Student: The target is a DUF3055 family protein from Halobacillus, possibly just one domain of it: MAERPFLEDFTQETSTRFVCFTAGSHRFELALMKADHFNNQTMVINLHKNRQALLDHETISKDGHLEHLFQLSAIEAEELRNYLPDLL

The starting design is a 91-residue minibinder: NDDDEERVRRKVEKLGEVLGADVDYVVDDGGIRRLKVRQHAEIDGRGVTVTHTISADPRTADADSAADADDFLVRALVVLLPLVPIIILLQ

Predicted starting complex, target first:
């Protein structure tokens, strides 16, 4: 097919903070990304699991949510859940 | 030291070229490492230009689990650049 120009083009600024911590017996390495497109949520990237999700204080509290998104045991997820609110 | 910083700068600039981004690496007065990244991507005919600030503060890790802040920046660049345009454009 002939040229297909960009249908839309825009500029977005992102800010990413890197954190590494140990919670209980588990080590977490996270990238925490903020951008206007994320509507006050934070893109949390678990660098060890290569998984990411948009999270806020409400969504981190949902039963089983962190476990599913990051493939964590209940113990790991509870440790992460205790640390995340201060990082968001 | 200055040799280590230059090595990291060359590495992240080369990775930026491979991944379609212009990358600038700085260490501020407090020792915080930062990448300033300008990325261009196209997904399904939709273009995006993204400006990233990626930071790594060596003080956020404890002594037993401390990570090299420069290593985190390199890992962040490799992981984040392919993902960010997808996430933004598919939201």

Where do they meet?

Tutor: The binder's third strand pairs with the target's strand from Glu8 to Phe18 through backbone hydrogen bonds. Its second helix covers hydrophobic target residues, including Phe10, Phe18, Met33, Phe38 and Leu47. All structures and outcomes here come from prediction, so real binding may differ.

Student: What happens when the binder takes T51Y and I54V?

Tutor: This candidate is predicted to bind much more tightly and becomes the incumbent, the design to beat. Tyr51 keeps threonine's backbone bonds to the target's Gln12 and Thr14 and adds packing against Thr11. Val54 touches the target's Thr16, as isoleucine did. The broad ring plausibly covers more of the neighboring strand, though neither mutation is tested alone.

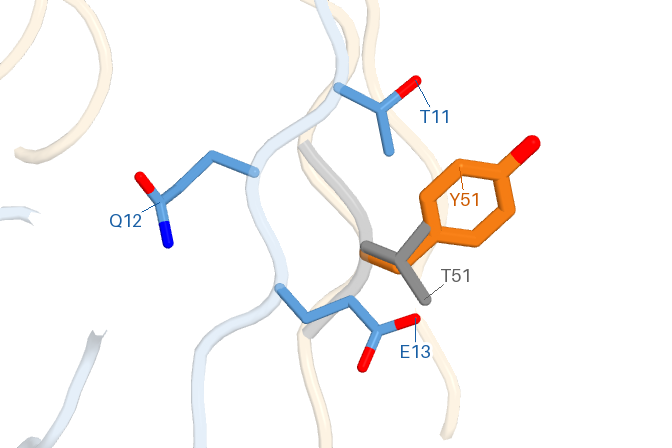
T51Y beside the target's Thr11, Gln12 and Glu13, with the old side chain gray, the new one orange and target residues blue. Dashes in these pictures mark polar contacts in a single prediction; the text follows the consensus of the predictions, so the two can differ.

Student: How about T60L with D62E?

Tutor: Predicted binding is far weaker, so the incumbent stays. In that binder loop, Thr60 grazes the target's Phe18 and Cys20, while Asp62 packs against Phe21 and hydrogen-bonds to the Thr22 backbone. The candidate has no reliable placement. Longer side chains may fit the loop poorly, but either mutation could be responsible.

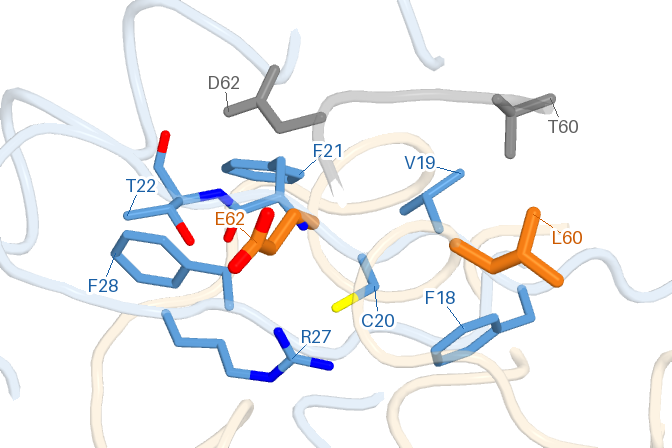
T60L and D62E laid onto the earlier design's pose, near the target's Phe18, Cys20, Phe21 and Thr22.

Student: And S55D with I88M?

Tutor: The pair is expected to bind more tightly and takes over as incumbent. Asp55 retains serine's backbone bonds to the target's Thr16 and Phe18. On the binder's second helix, Met88 keeps the target's Gln12 and His37 but trades Phe10 for Phe38. Salt bridges to the target's Glu8 and Arg27 disappear, so the contacts don't readily explain the gain.

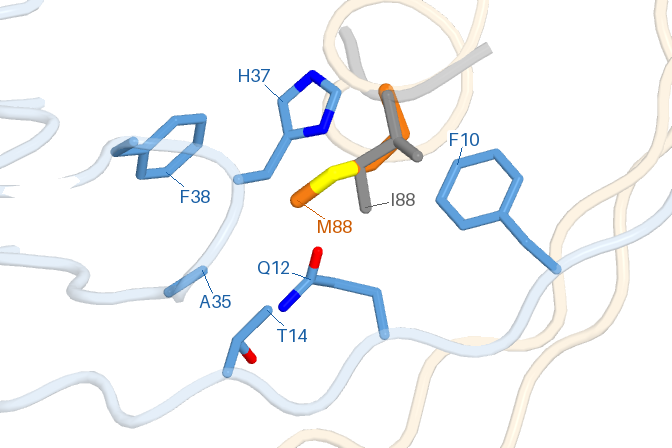
I88M among the target's Phe10, Gln12, His37 and Phe38.

Student: What about G47R, H52N and M88I, which restores the isoleucine?

Tutor: Tighter binding is predicted, and this becomes the incumbent. Arg47 keeps glycine's backbone pairing and adds packing on the target's Asp9, an acidic neighbor that should suit it. Asn52 hydrogen-bonds to the target's Thr14 and Thr16, where histidine reached only Thr14. Ile88 regains the target's Phe10 while holding Phe38. Elsewhere, the binder's Arg46 recovers its salt bridge to Glu8, and Asp55 loses its backbone bond to Phe18 but touches Arg17. No single mutation can take the credit.

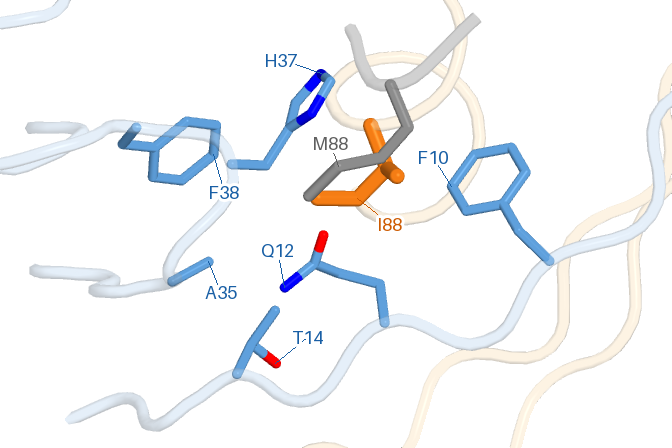
M88I with the target's Phe10, Gln12, His37 and Phe38.

Student: What do V18E and A56V do to the binder?

Tutor: They leave predicted binding about the same, and the incumbent stands. Position 18, in the binder's first helix, has no lasting target contact as valine or glutamate. Val56 reaches the target's Phe18, which alanine does not steadily touch, but the extra hydrophobic contact brings no evident benefit.

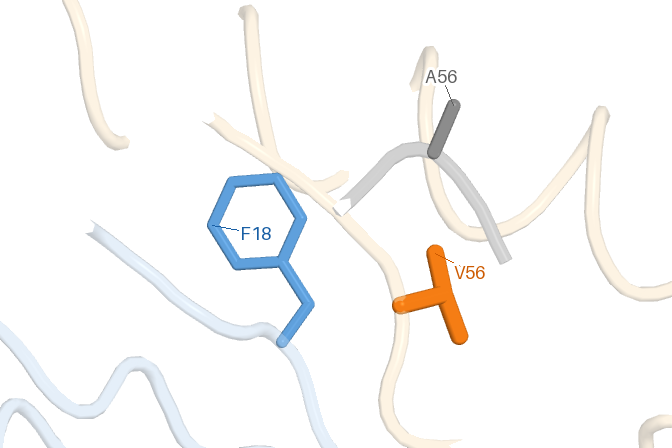
A56V near the target's Phe18, with the old binder laid onto the new pose.

Student: Suppose the incumbent takes G30D and D44G.

Tutor: It is expected to bind about as tightly, so neither is kept. Both positions lie in binder loops without steady target contact before or after, which may explain the tolerance. A salt bridge appears between the binder's Arg47 and the target's Asp9, without an overall gain.

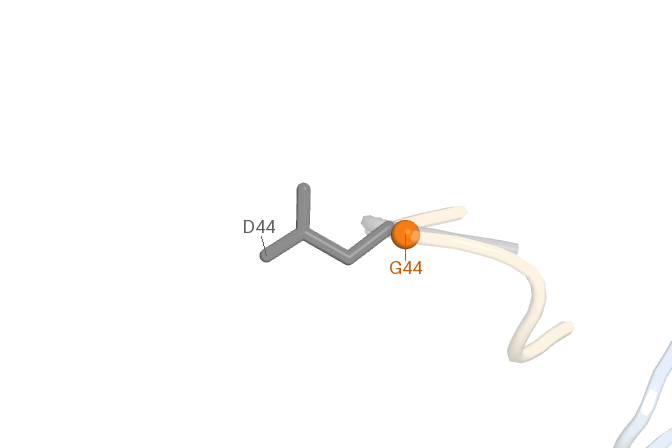
D44G, with no target residue close enough to draw.

Student: And combining V8R, V18E and D44G?

Tutor: The prediction is essentially unchanged, and so is the incumbent. None of these binder positions engages the target consistently in either form. Adding charges to the first helix seems to matter little here.

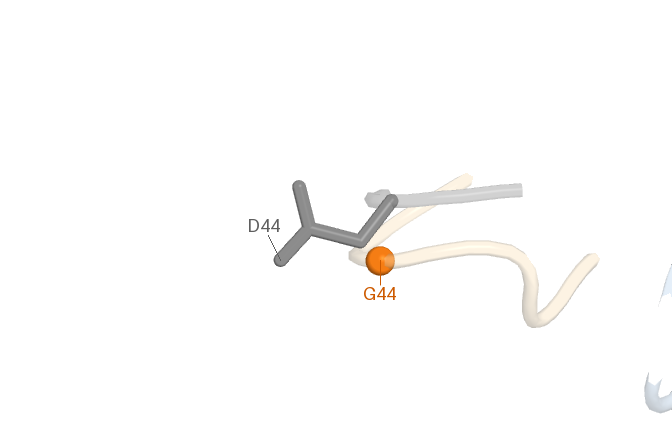
D44G, with no target residue within drawing distance.

Student: How does R47S with V78E fare?

Tutor: Predicted binding holds roughly level, and the incumbent remains. Ser47 preserves the backbone pairing and replaces arginine's packing on the target's Asp9 with hydrogen bonds to Asp9 and the Glu8 backbone. A small polar residue can apparently serve here too. Binder position 78 makes no steady contact either way.

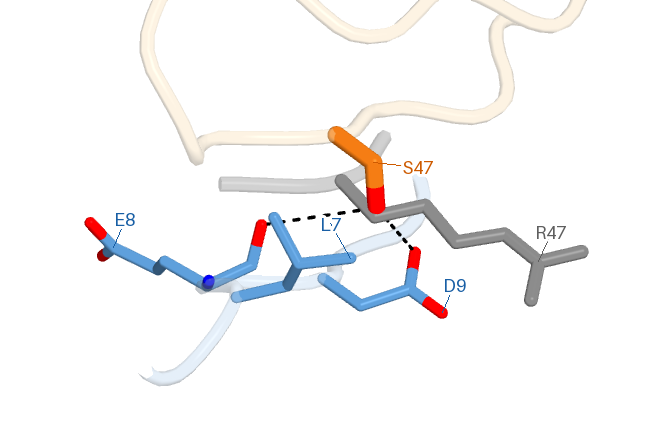
R47S alongside the target's Leu7, Glu8 and Asp9.

Student: What about Y51D, R59G and I88E?

Tutor: That candidate is predicted to bind far more weakly and is dropped. No dependable pose emerges, so we can only reason from the incumbent. Y51D removes the ring lying on the target's Thr11. R59G may loosen a loop whose backbone bonds to the target's Phe18 and Cys20. I88E puts a charge where isoleucine packs against Phe10 and Phe38. Any of these could hurt.

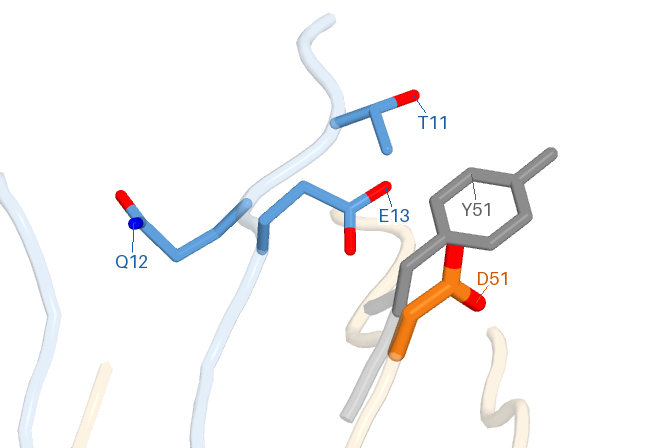
Y51D by the target's Thr11, Gln12 and Glu13.

Student: And G30D paired with A56V?

Tutor: No real change in binding is predicted, so we keep the incumbent. The binder's Asp30, like glycine, makes no steady contact, and Val56 again reaches the target's Phe18. The binder's Asp55 gains a salt bridge to the target's Arg17, while Ile88 loses Phe38, perhaps an even trade.

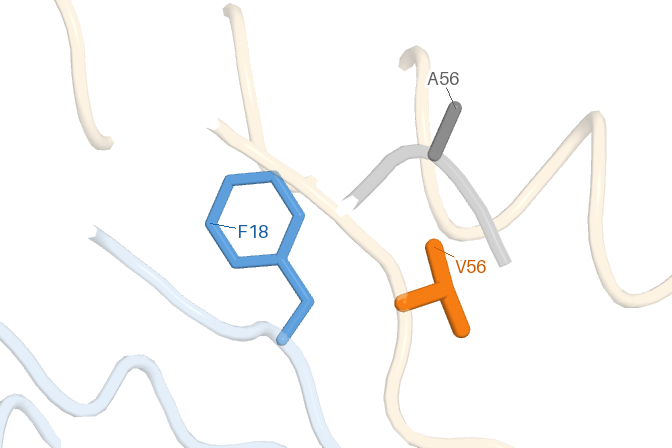
A56V and the target's Phe18, with the old binder laid onto the new pose.

Student: What comes of R46L and R75Y?

Tutor: Much weaker binding is expected, and the incumbent holds. Its Arg46, on the pairing strand, forms a salt bridge with the target's Glu8, and its Arg75, on the second helix, forms one with Glu29. Neither replacement carries a charge, and the candidate's placement is uncertain. Losing charge complementarity is a plausible cause, though Candidate 3 improves without the Glu8 bridge.

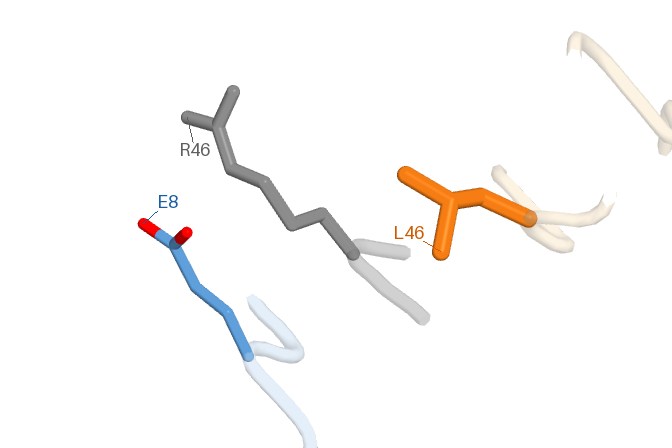
R46L laid onto the earlier design's pose, beside the target's Glu8.

Student: How about L73E with I88A?

Tutor: This is predicted to bind far more weakly, so it is set aside. The binder's Leu73 rests against the target's Phe18, and Ile88 against Phe10, Gln12 and Phe38. There is no trustworthy pose for the candidate, but glutamate is a poor partner for a phenyl ring, and alanine probably leaves space unfilled.

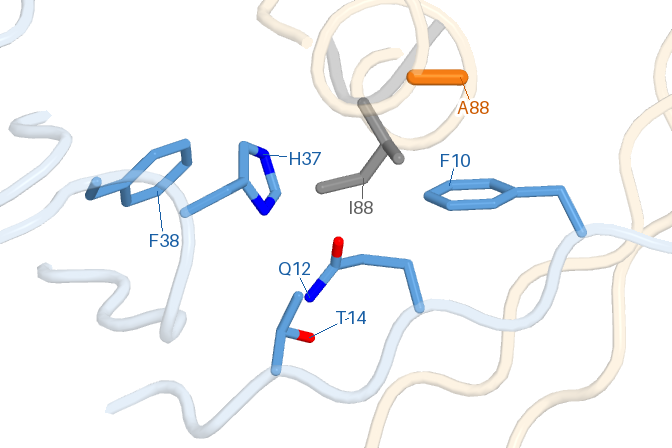
I88A near the target's Phe10, Gln12, His37 and Phe38.

Student: What happens with F72L and L83Y?

Tutor: Predicted binding weakens, and the incumbent stays. The binder's Phe72 spans the target's Phe18, Val19, Cys20, Glu29 and Leu47, whereas Leu72 keeps only Phe18. Leu83 merely brushes the target's Ile45, Asn50 and Gln52, and Tyr83 finds no steady partner. The binder's Ala61 also loses its backbone bond to Cys20. Leucine may be too small to replace the ring.

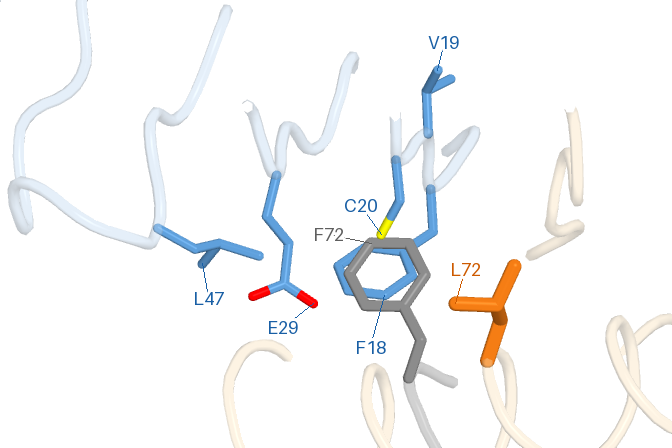
F72L facing the target's Phe18, Val19, Cys20, Glu29 and Leu47.

Student: And F72Q with L83M at those same positions?

Tutor: These too are expected to bind more weakly than the incumbent, which remains. Polar Gln72 only skims the target's Cys20 and Arg27. Met83 packs on the target's Ile45, but that apparently cannot compensate. Both candidates point to the value of the binder's Phe72, although position 83 changes each time.

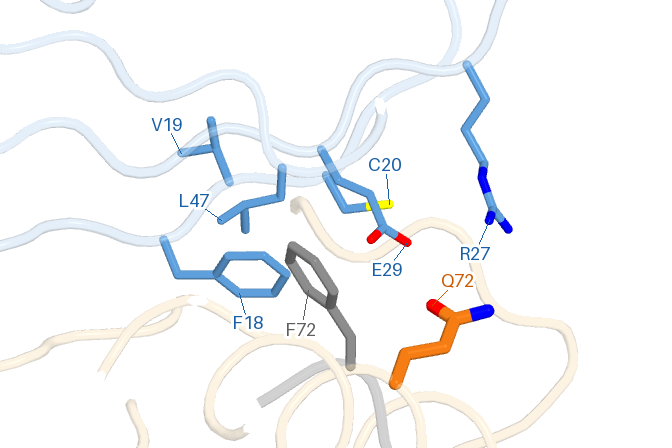
F72Q near the target's Phe18, Cys20, Arg27, Glu29 and Leu47.

Student: What about V48L and T53V in the pairing strand?

Tutor: The candidate is predicted to bind about equally well and isn't adopted. Leu48 packs on the target's Phe10 as valine does, and Val53 keeps threonine's backbone bonds to Thr14 and Thr16. Those bonds need no side-chain hydroxyl, and valine has a similar branched shape.

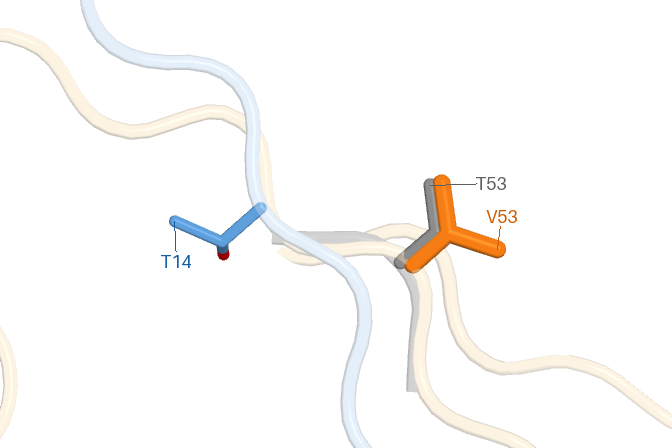
T53V next to the target's Thr14.

Student: And R47S with D55E?

Tutor: Weaker binding is predicted, so the incumbent is retained. Ser47 again hydrogen-bonds to the target's Asp9 in place of arginine's packing. Glu55 gains a backbone bond to the target's Phe18 but loses aspartate's packing on Arg17. Since R47S is tolerated alongside V78E, suspicion falls on the longer glutamate, though it is never tested alone.

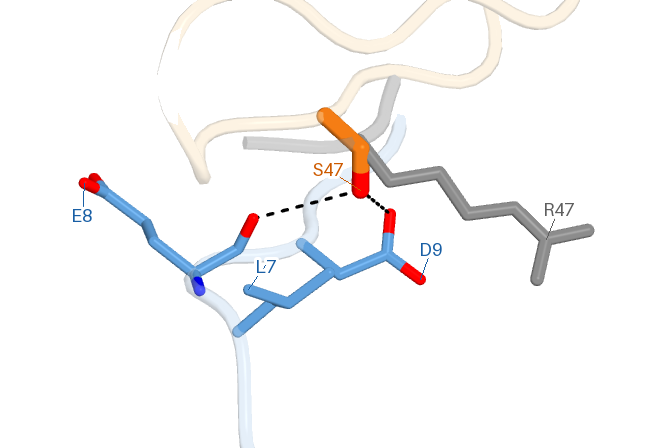
R47S near the target's Leu7, Glu8 and Asp9.

Student: Which design comes out best overall?

Tutor: Candidate 4, predicted to bind much more tightly than the start, with a confidently modelled interface. It carries G47R, T51Y, H52N, I54V and S55D, with position 88 back to isoleucine: NDDDEERVRRKVEKLGEVLGADVDYVVDDGGIRRLKVRQHAEIDGRRVTVYNTVDADPRTADADSAADADDFLVRALVVLLPLVPIIILLQ

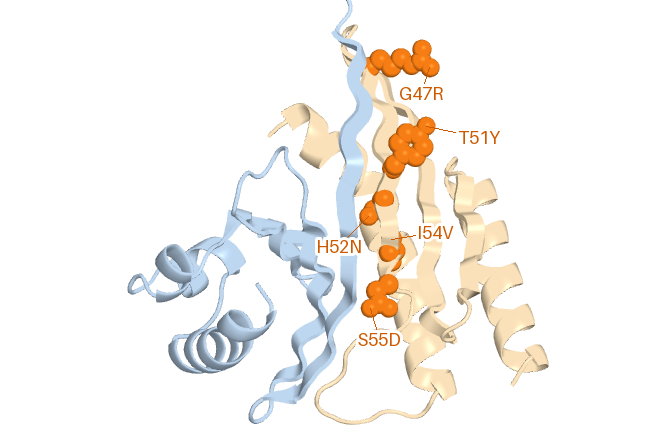
The whole final complex, with the target pale blue, the binder pale orange and side chains that differ from the start as orange spheres.

Student: So what does this target want from a binder?

Tutor: The predictions favor a strand and adjoining loop that pair with the target's backbone from Glu8 to Cys20. Along that strand, the best design offers Tyr51 to the target's Thr11, polar Asn52 to Thr14 and Thr16, and short, acidic Asp55 to Arg17. Position 47 accepts arginine or serine beside Asp9.

They also favor a hydrophobic helix face: aromatic Phe72 and Leu73 against the target's Phe18, and isoleucine or methionine at 88 near Phe38. The binder's Arg46 and Arg75 complement the target's Glu8 and Glu29.

Since the mutations come in groups, the warnings are inferences. Avoid shrinking or charging those hydrophobic residues, replacing both arginines, lengthening Asp55, or disturbing the binder's loop from 59 to 62. The changes tried away from the interface offer little predicted gain.